The target is a cytidine deaminase from Bacteroidota, an enzyme that converts cytidine to uridine. The site addressed by the binder, a nanobody, is made largely of loops, bordered by strands and helical segments, and mixes nonpolar side chains with charged groups and accessible backbone.

Target sequence: MKCIDFGCKNIHFAFYSLFSKPQALRLKEKTLQYQYTLISDPDELSREERDLLGQAWKATETSYSPYSHFAVGAAVLLKNGEVISGSNQENASFPVGSCAERVAVHFAKARYPHESIELIAIRAKKADHPILQPVTPCGACRQLLIEVEHQQKKTIKLLLQGEAGPVMRIESVQILLPFYFSGDVLLS

Starting nanobody: QVQLVESGGGLVQPGGSLRLSCAASGFTKKIYVMGWYRQAPGKQRELVARFSSWGDPNYADSVKGRFTISGDNAKNTVYLQMNSLKPEDTAVYYCNAIESDEDVLGDYYAYWGQGTQVTVSS

Predicted starting complex, target first:
Amino acid sequence: MKCIDFGCKNIHFAFYSLFSKPQALRLKEKTLQYQYTLISDPDELSREERDLLGQAWKATETSYSPYSHFAVGAAVLLKNGEVISGSNQENASFPVGSCAERVAVHFAKARYPHESIELIAIRAKKADHPILQPVTPCGACRQLLIEVEHQQKKTIKLLLQGEAGPVMRIESVQILLPFYFSGDVLLS
Amino acid sequence: QVQLVESGGGLVQPGGSLRLSCAASGFTKKIYVMGWYRQAPGKQRELVARFSSWGDPNYADSVKGRFTISGDNAKNTVYLQMNSLKPEDTAVYYCNAIESDEDVLGDYYAYWGQGTQVTVSS
């Protein structure tokens, strides 16, 4: 098996380190702690936050979700004040589909490539019963948002809600994906 | 002792209008959602319109532009203004309310009215 890029040159160091010292005496547990805000009263949100949640709700109307019946809307607020919306677009071949936040983020980056994304609202609905708990991005979309956060060097706040119920406010996408895969590793 | 009382149903000609009301009483927690569902003979109950405490209405595609849901928080009442009525709107209309504790993991409790008949025929 040929070594093409990396790993082969670094295996010697990793193997050497494993044999030099006892592993049990070098364990050090570390803790990561994150905070989030749960908001049950609309008056505790700014007008900007409330308006963005309203835009995310409107975006659910253009969902194409014949397979899940789970309509998702996202609204992206840029630093220049522009709001870009997106909705989930399903496909019979499920991996071809796109989540609402991906649709919105990719359009925002294409349309305004030099503007930072500051705030994203995500909401969802179903016909048969209301979604009353915050809806979070899927793992693929968490990685998408992490890439944007890293590239722009500014955190992205999230407002997460279903049809009703409390809003979860998260100050950075990193809270949803600790130890994320960073492009820095690829570029070094 | 949660109660939902519907009113305003009846017989109307195609193109006509009706206004449904649903008054809620006996709730001890926050009402998150109130709304209307309908069931035609031989069909499953379907959403017509829901109105949340956040003010974001959810309409079925078949009624958008014709029906308007609204609320009166002082009276714990939700209204359904039904315009441009069609024979396919004929159904029993049920009021629904959902109350909950204000917590991510809180329980939700759904309540239903007894229904009011809407008949659209010439």
């Amino acid at each position: 098996m040929k070594c093409i890029d990396f790993g082969c040159k670094n295996i010697h160091f990793a193997f050497y380190s494993l044999f030099s010292k006892p592993q049990a005496l070098r364990l050090k547990e570390k803790t990561l702690q994150y905070q989030y805000t749960l908001i049950s009263d609309p008056d505790e949100l700014s007008r900007e936050e409330r308006d963005l949640l309203g835009q995310a709700w409107k975006a659910t109307e253009t969902s194409y979700s014949p397979y899940s019946h789970f309509a998702v809307g996202a609204a992206v607020l840029l630093k220049n004040g522009e709001v870009i919306s997106g909705s989930n677009q399903e496909n019979a071949s499920f991996p071809v589909g796109s989540c609402a936040e991906r649709v919105a983020v990719h359009f925002a980056k294409a349309r305004y490539p030099h503007e930072s994304i500051e705030l994203i609202a995500i909401r969802a609905k179903k016909a048969d019963h209301p979604i009353l708990q915050p809806v979070t991005p899927c793992g693929a979309c968490r990685q998408l948002l992490i890439e944007v956060e890293h590239q722009q060097k500014k955190t992205i706040k999230l407002l997460l809600q279903g049809e009703a119920g409390p809003v979860m406010r998260i100050e950075s996408v990193q809270i949803l994906l600790p130890f994320y895969f960073s492009g820095d590793v690829l570029l070094s | 002792q949660v109660q939902l009382v519907e009113s305003g149903g009846g017989l109307v000609q195609p193109g006509g209008s009706l206004r449904l009301s649903c008054a809620a009483s006996g709730f001890t927690k926050k009402i998150y959602v109130m709304g209307w569902y309908r069931q035609a003979p031989g069909k499953q109950r379907e959403l017509v319109a829901r109105f949340s405490s956040w003010g974001d209405p959810n309409y079925a595609d078949s009624v958008k532009g014709r029906f308007t849901i609204s609320g009166d928080n002082a009276k714990n009442t939700v209204y359904l203004q039904m315009n441009s009525l069609k024979p396919e709107d004929t159904a029993v209309y049920y009021c629904n309310a959902i109350e909950s504790d204000e917590d991510v993991l809180g329980d939700y409790y759904a309540y239903w009215g007894q229904g009011t008949q809407v008949t659209v025929s010439s």

Every structure and outcome described here comes from computation, not from measurement. Residues are numbered sequentially along each chain, without an antibody numbering scheme. Mutations always belong to the binder, and each variant is compared with the parent sequence, the best design up to that point.

In the starting model, CDR2 places W54 against the target's P42, L45 and V167, while its R50 and D56 form salt bridges with target E163 and R123, respectively. CDR1 reaches target S40, P130, G165 and P166, and CDR3 lies against target L38, S40, P130 and L132.

K30Y/W54L/N58L is predicted to diminish binding severely. In the parent, K30 hydrogen-bonds to the backbone of target S40, W54 covers the patch around target P42 and bonds to the G165 backbone, and N58 rests on target W57 and E163. The variant cannot be placed reliably on the target. Losing the broad indole may contribute, but the three mutations cannot be separated.

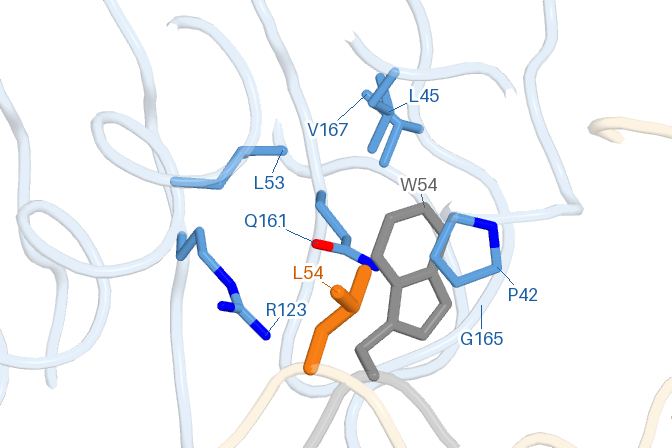
W54L near target P42, L45, Q161 and V167, with the old side chain in gray, the new one in orange and target residues in blue. Dashes in these pictures mark polar contacts in a single prediction; the discussion ignores those that don't recur across predictions.

R50A/N58Q/Y108N is strongly disfavored by the calculation. Besides pairing with target E163, R50 hydrogen-bonds to the target backbone at K126 and A127, and an alanine side chain can do neither. The other mutations lengthen the amide beside target W57 and remove the CDR3 ring lying on target L132. No dependable binding geometry emerges, and the starting sequence remains the parent.

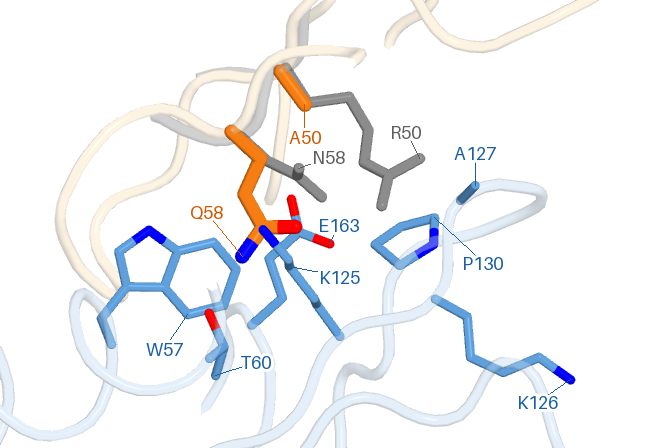
R50A and N58Q, superimposed on the parent's pose, beside target W57, K126, A127 and E163.

With W54F/I98V/G106D, the modelled interface improves. F54 gives up the hydrogen bond to target G165 but keeps an aromatic face on P42, L45 and V167 and also meets S40. In CDR3, V98 retains target L132 while leaving P130, and D106 only grazes target Q133. Elsewhere, binder K30 and Y32 engage target S40 more fully, and binder S52 meets target A164. The smaller ring may let neighboring residues settle closer, although no single mutation can be credited. All three enter the parent sequence.

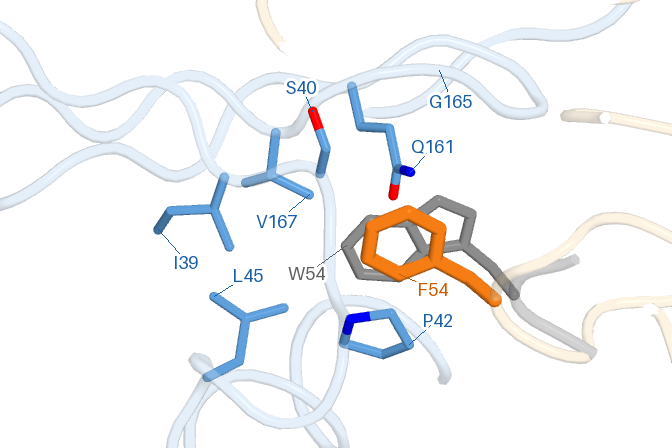
W54F among target S40, P42, L45 and V167.

Predicted affinity decreases with V33Y/N58R. In CDR1, Y33 adds target L132 and A164 to valine's contact with P130. R58 forms a salt bridge with target E163 and bonds to the K126 backbone, but it also brings a positive charge close to target K125, and binder R50 loses its own bond to K126. A second arginine may compete for partners that the first already serves.

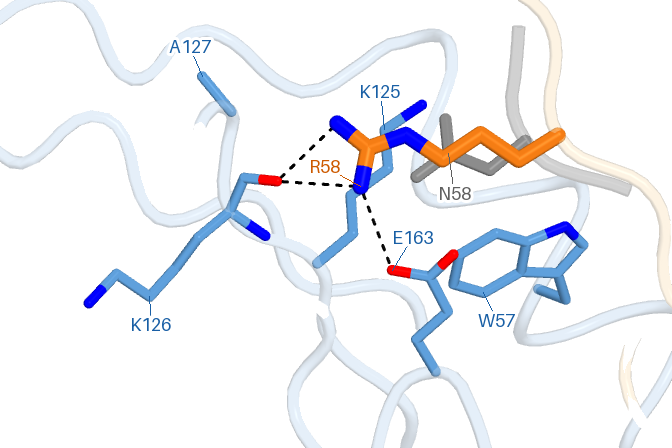
N58R beside target W57, K125, K126 and E163.

R50M/D106A is predicted to destabilize the complex greatly, and the variant finds no reliable orientation. Methionine preserves much of arginine's length but lacks the charge and hydrogen-bond donors that engage target E163, K126 and A127. Because D106 scarcely reaches the target, the loss of R50 is the likelier cause.

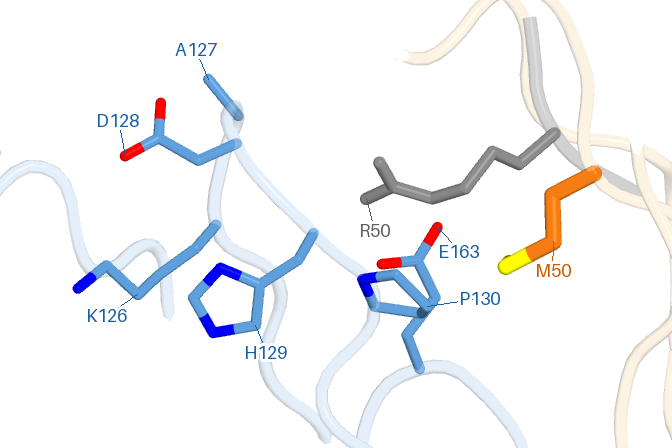
R50M with target K126, A127, P130 and E163.

V33L/S100G is predicted to boost binding. Where valine touches only target P130, leucine extends to E163 and A164 as well, plausibly filling the space between two target loops. Position 100 in CDR3 makes no persistent contact before or after, though glycine could alter the loop's shape. Binder L105 gains target P166, while R50 loses its contacts with target A127 and H129. Both mutations are carried forward.

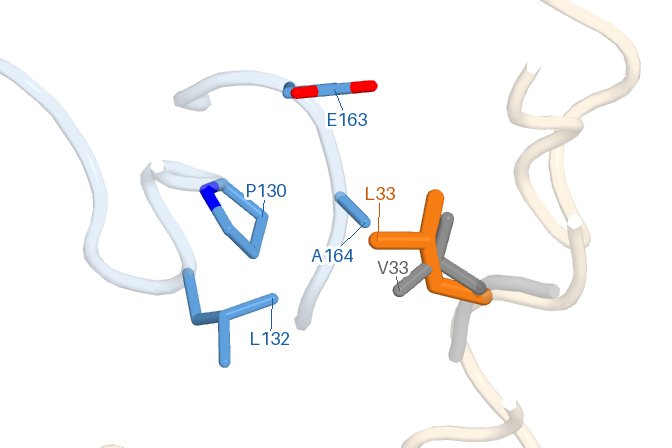
V33L among target P130, L132, E163 and A164.

V104A/L105S/Y108F leaves predicted affinity essentially unchanged. Within CDR3, serine surrenders the contacts that L105 makes with target L38, P134 and P166, but A104 settles against L38 and P166. F108 loses the hydrogen bond to the backbone of target L132 while staying on that residue and adding P166. These gains and losses appear to balance, and the parent is retained.

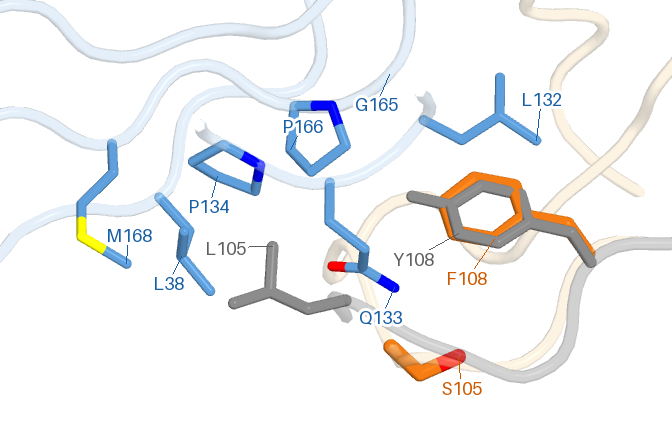
Y108F and L105S near target L38, L132, P134 and P166.

The modelled interface deteriorates sharply with L33Q/D56S. Glutamine puts a polar amide where leucine lies against target P130 and A164, and serine removes the charge that pairs with target R123. Either change could be costly, and the variant's placement is too uncertain to distinguish between them.

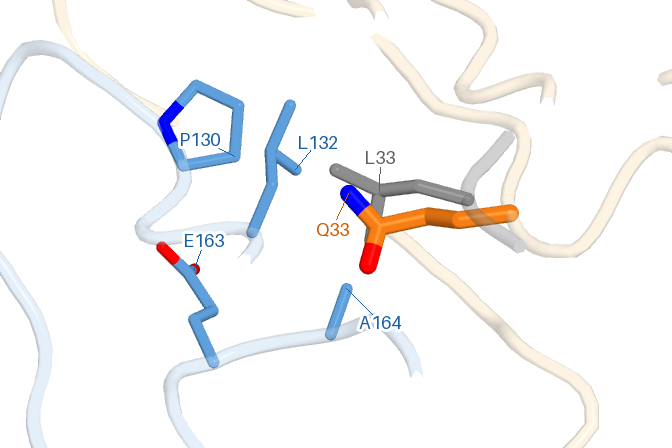
L33Q with target P130, L132, E163 and A164.

P57A/E102A/Y109R is predicted to stabilize the complex. In CDR2, A57 keeps the hydrogen bond to target W57, which uses the binder's backbone and so does not require proline. In CDR3, A102 only brushes target S40, where glutamate made firmer contact, and position 109 has no lasting partner in either form. Binder L47 and R50 regain contacts with target A127, while Y32 loses its hydrogen bond to target S40. The mutated residues' own contacts do not explain the gain. This variant becomes the parent sequence.

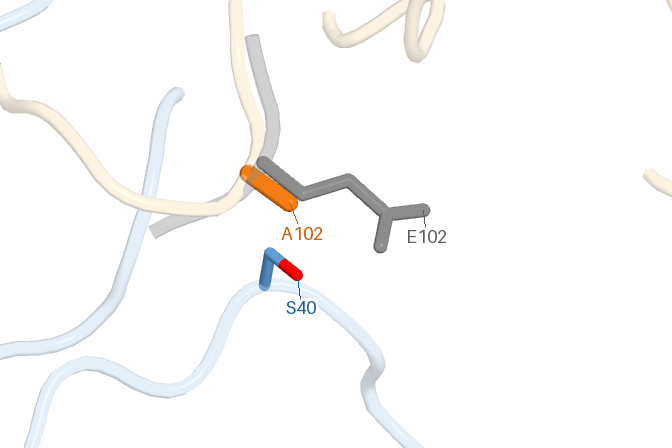
E102A beside target S40.

V104N/A110S is neither favored nor disfavored by the calculation. V104 only skims target P166, asparagine finds no stable partner there, and position 110 makes no regular contact with either side chain. Both CDR3 positions seem peripheral, and the mutations are not kept.

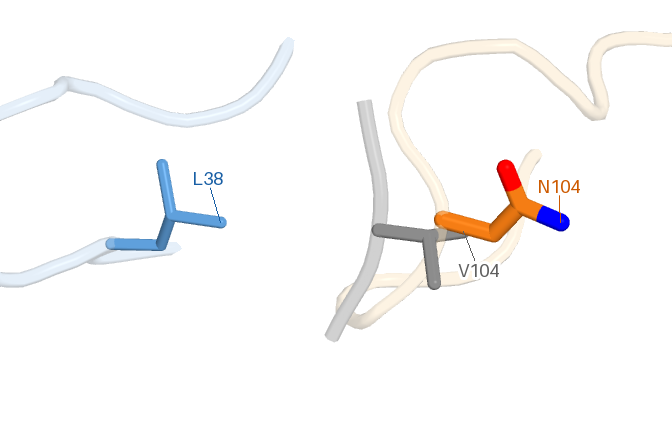
V104N near target L38.

With V104N/D107Y/Y108Q, predicted binding stays about level. Neither N104 nor Y107 engages the target consistently. Q108 loses tyrosine's hydrogen bond to the backbone of target L132 but still lies against that residue, which binder Y32 and L33 now touch too. The bond thus appears dispensable in this setting, perhaps because neighbors compensate. The parent stays as it is.

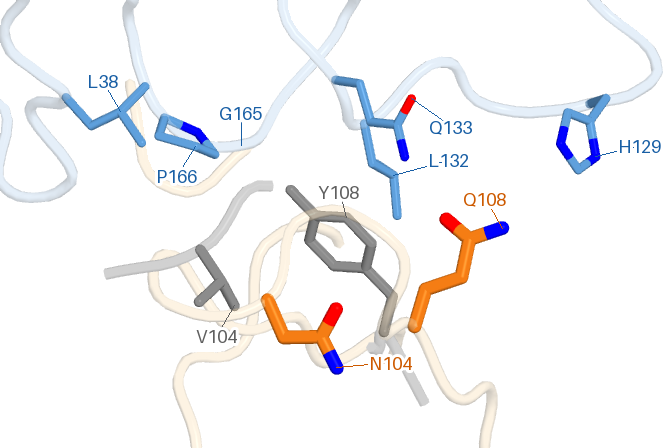
Y108Q and V104N with target L38, L132, Q133 and P166.

Predicted affinity decreases steeply with Y32L/F54M/N58V. In CDR1, Y32 spans target S40, G165 and P166, whereas leucine reaches only G165. M54 touches target P42 and Q161 but no longer covers L45 or V167. V58 stays on target W57 without asparagine's hydrogen bond to E163, and the backbone bond from binder A57 also disappears. Thinning several parts of the interface together probably accounts for the size of the loss.

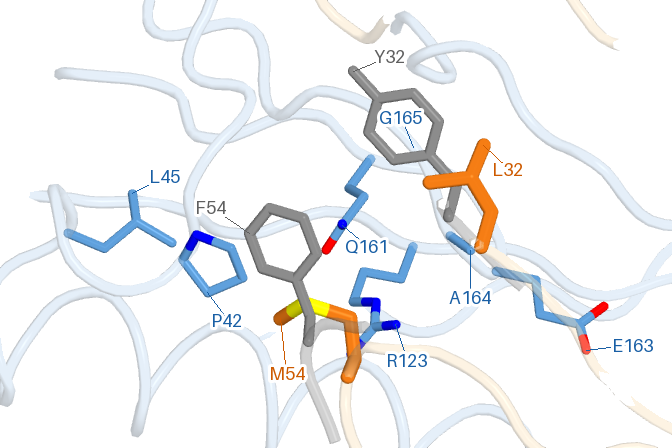
F54M and Y32L near target P42, L45, Q161 and G165.

The calculation heavily disfavors L33I/D56A/Y108I. I33 keeps all of leucine's partners and adds target L132, and I108 remains on L132 without the backbone hydrogen bond. A56 still touches target W57 but cannot pair with R123. Since nonpolar contact largely survives, and other variants tolerate losing the bond at position 108, the missing salt bridge is the leading explanation, though the branched isoleucines may also contribute.

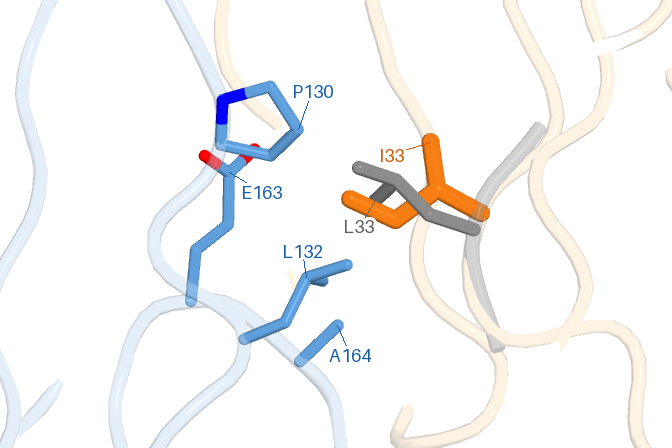
L33I among target P130, L132, E163 and A164.

S53Y/F54I/D56V is predicted to diminish binding drastically. These CDR2 mutations add bulk where serine just reaches target P42, take the ring off target L45 and V167, and remove the carboxylate facing target R123. No trustworthy model of the complex results, so the explanation rests on the parent's contacts, which point toward positions 54 and 56.

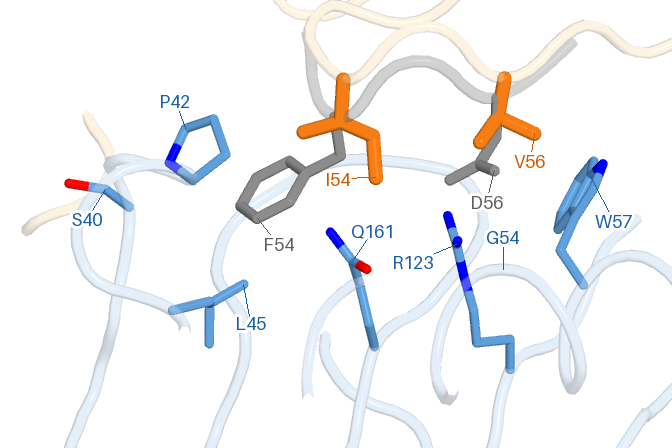
F54I and D56V beside target P42, L45, W57 and R123.

With L33A/R50A/D56I, the modelled interface deteriorates profoundly, leaving no well-defined binding mode. The side chains that form salt bridges with target E163 and R123 are both gone, and the leucine against target P130 shrinks to alanine. Nonpolar replacements presumably leave the target's charged groups without the partners that help orient the nanobody.

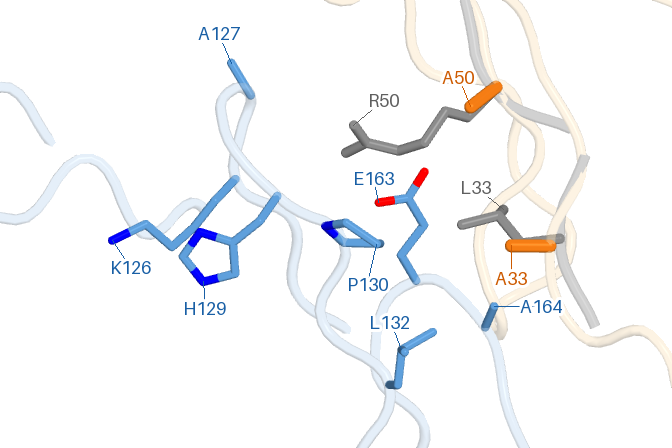
R50A and L33A, superimposed on the parent's pose, near target K126, A127, P130 and E163.

L33Y/F54L/Y108I is predicted to destabilize the complex. Y33 trades target E163 for L132, and I108 lacks the hydrogen bond to the L132 backbone. L54 touches target P42 and L53 but leaves S40, D41, L45 and V167, suggesting that leucine covers this patch less well than a flat ring. Binder K30 exchanges its bond to target S40 for a salt bridge with D41, which apparently does not make up the difference.

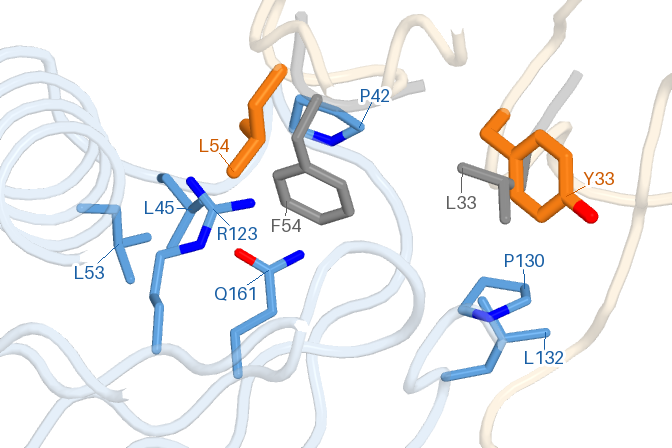
F54L and L33Y with target P42, L45, L53, P130 and L132.

Y32T/R50I/L105M brings a large decrease in predicted affinity. T32 touches only target A164, abandoning tyrosine's partners. I50 lies against target E163 but can neither balance its charge nor bond to the backbone of K126 and A127. M105 keeps target L38 and P134 while losing P166 and the backbone bond to Q133. The result fits the other replacements of R50, although all three positions lose contacts here.

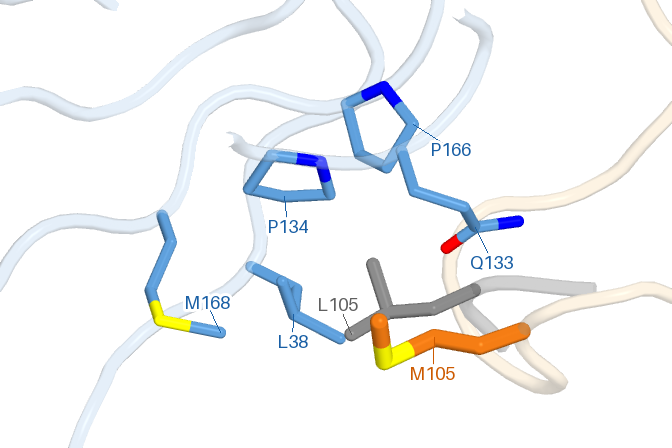
L105M beside target L38, Q133, P134 and P166.

Y32L/Y108W is disfavored by the calculation. L32 retains target G165 but loses S40 and P166, and W108 rests on target L132 without a hydrogen bond. Binder V98 and L105 also lose touch with target L132 and P166, respectively. Reduced coverage at position 32 is a plausible cause, and the larger indole may displace its CDR3 neighbors.

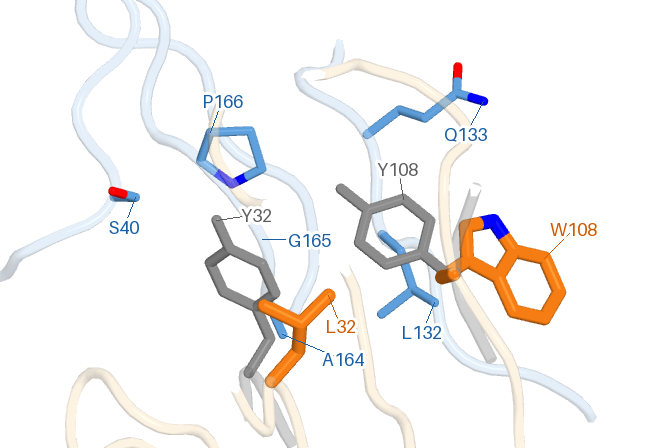
Y32L and Y108W near target S40, L132, G165 and P166.

The best design overall is the parent sequence carrying V33L/W54F/P57A/I98V/S100G/E102A/G106D/Y109R. The calculation favors it by a wide margin over the starting nanobody and models its interface with confidence.

Final nanobody: QVQLVESGGGLVQPGGSLRLSCAASGFTKKIYLMGWYRQAPGKQRELVARFSSFGDANYADSVKGRFTISGDNAKNTVYLQMNSLKPEDTAVYYCNAVEGDADVLDDYRAYWGQGTQVTVSS

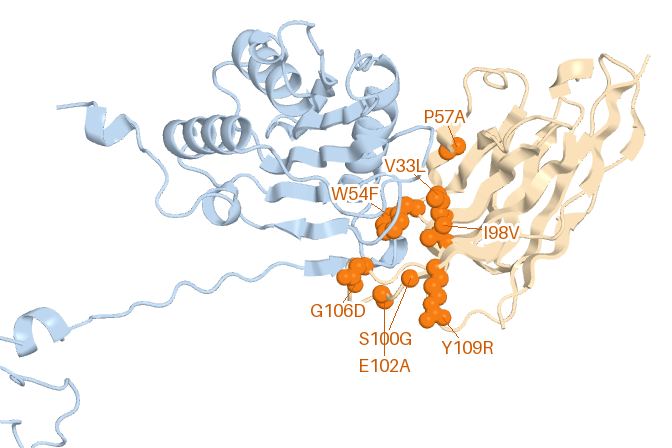
The whole final complex, with the target in pale blue, the binder in pale orange and side chains that differ from the start as orange spheres.

For this target, the predictions favor a binder with complementary charges in CDR2 and well-fitted nonpolar side chains around them. Because the mutations come in groups, each positional preference is an inference. The most consistent are arginine at binder position 50, serving target E163 and the K126 and A127 backbone, and aspartate at 56, facing target R123. Asparagine at 58 supplies a neutral hydrogen-bond partner for target E163. Around this polar center, the models prefer phenylalanine at 54 on target P42, L45 and V167, tyrosine at 32 across target S40, G165 and P166, and leucine at 33 between target P130 and A164.

CDR3 appears more permissive. Its V98, L105 and Y108 cover target L38, L132, P134 and P166, but some rearrangement of these contacts is tolerated, and positions 104, 107 and 110 accept the substitutions tried with little predicted effect. The calculations argue against neutralizing binder positions 50 or 56, using nonaromatic side chains at 32 or 54, placing tyrosine or glutamine at 33, and adding a positive charge at 58 beside target K125.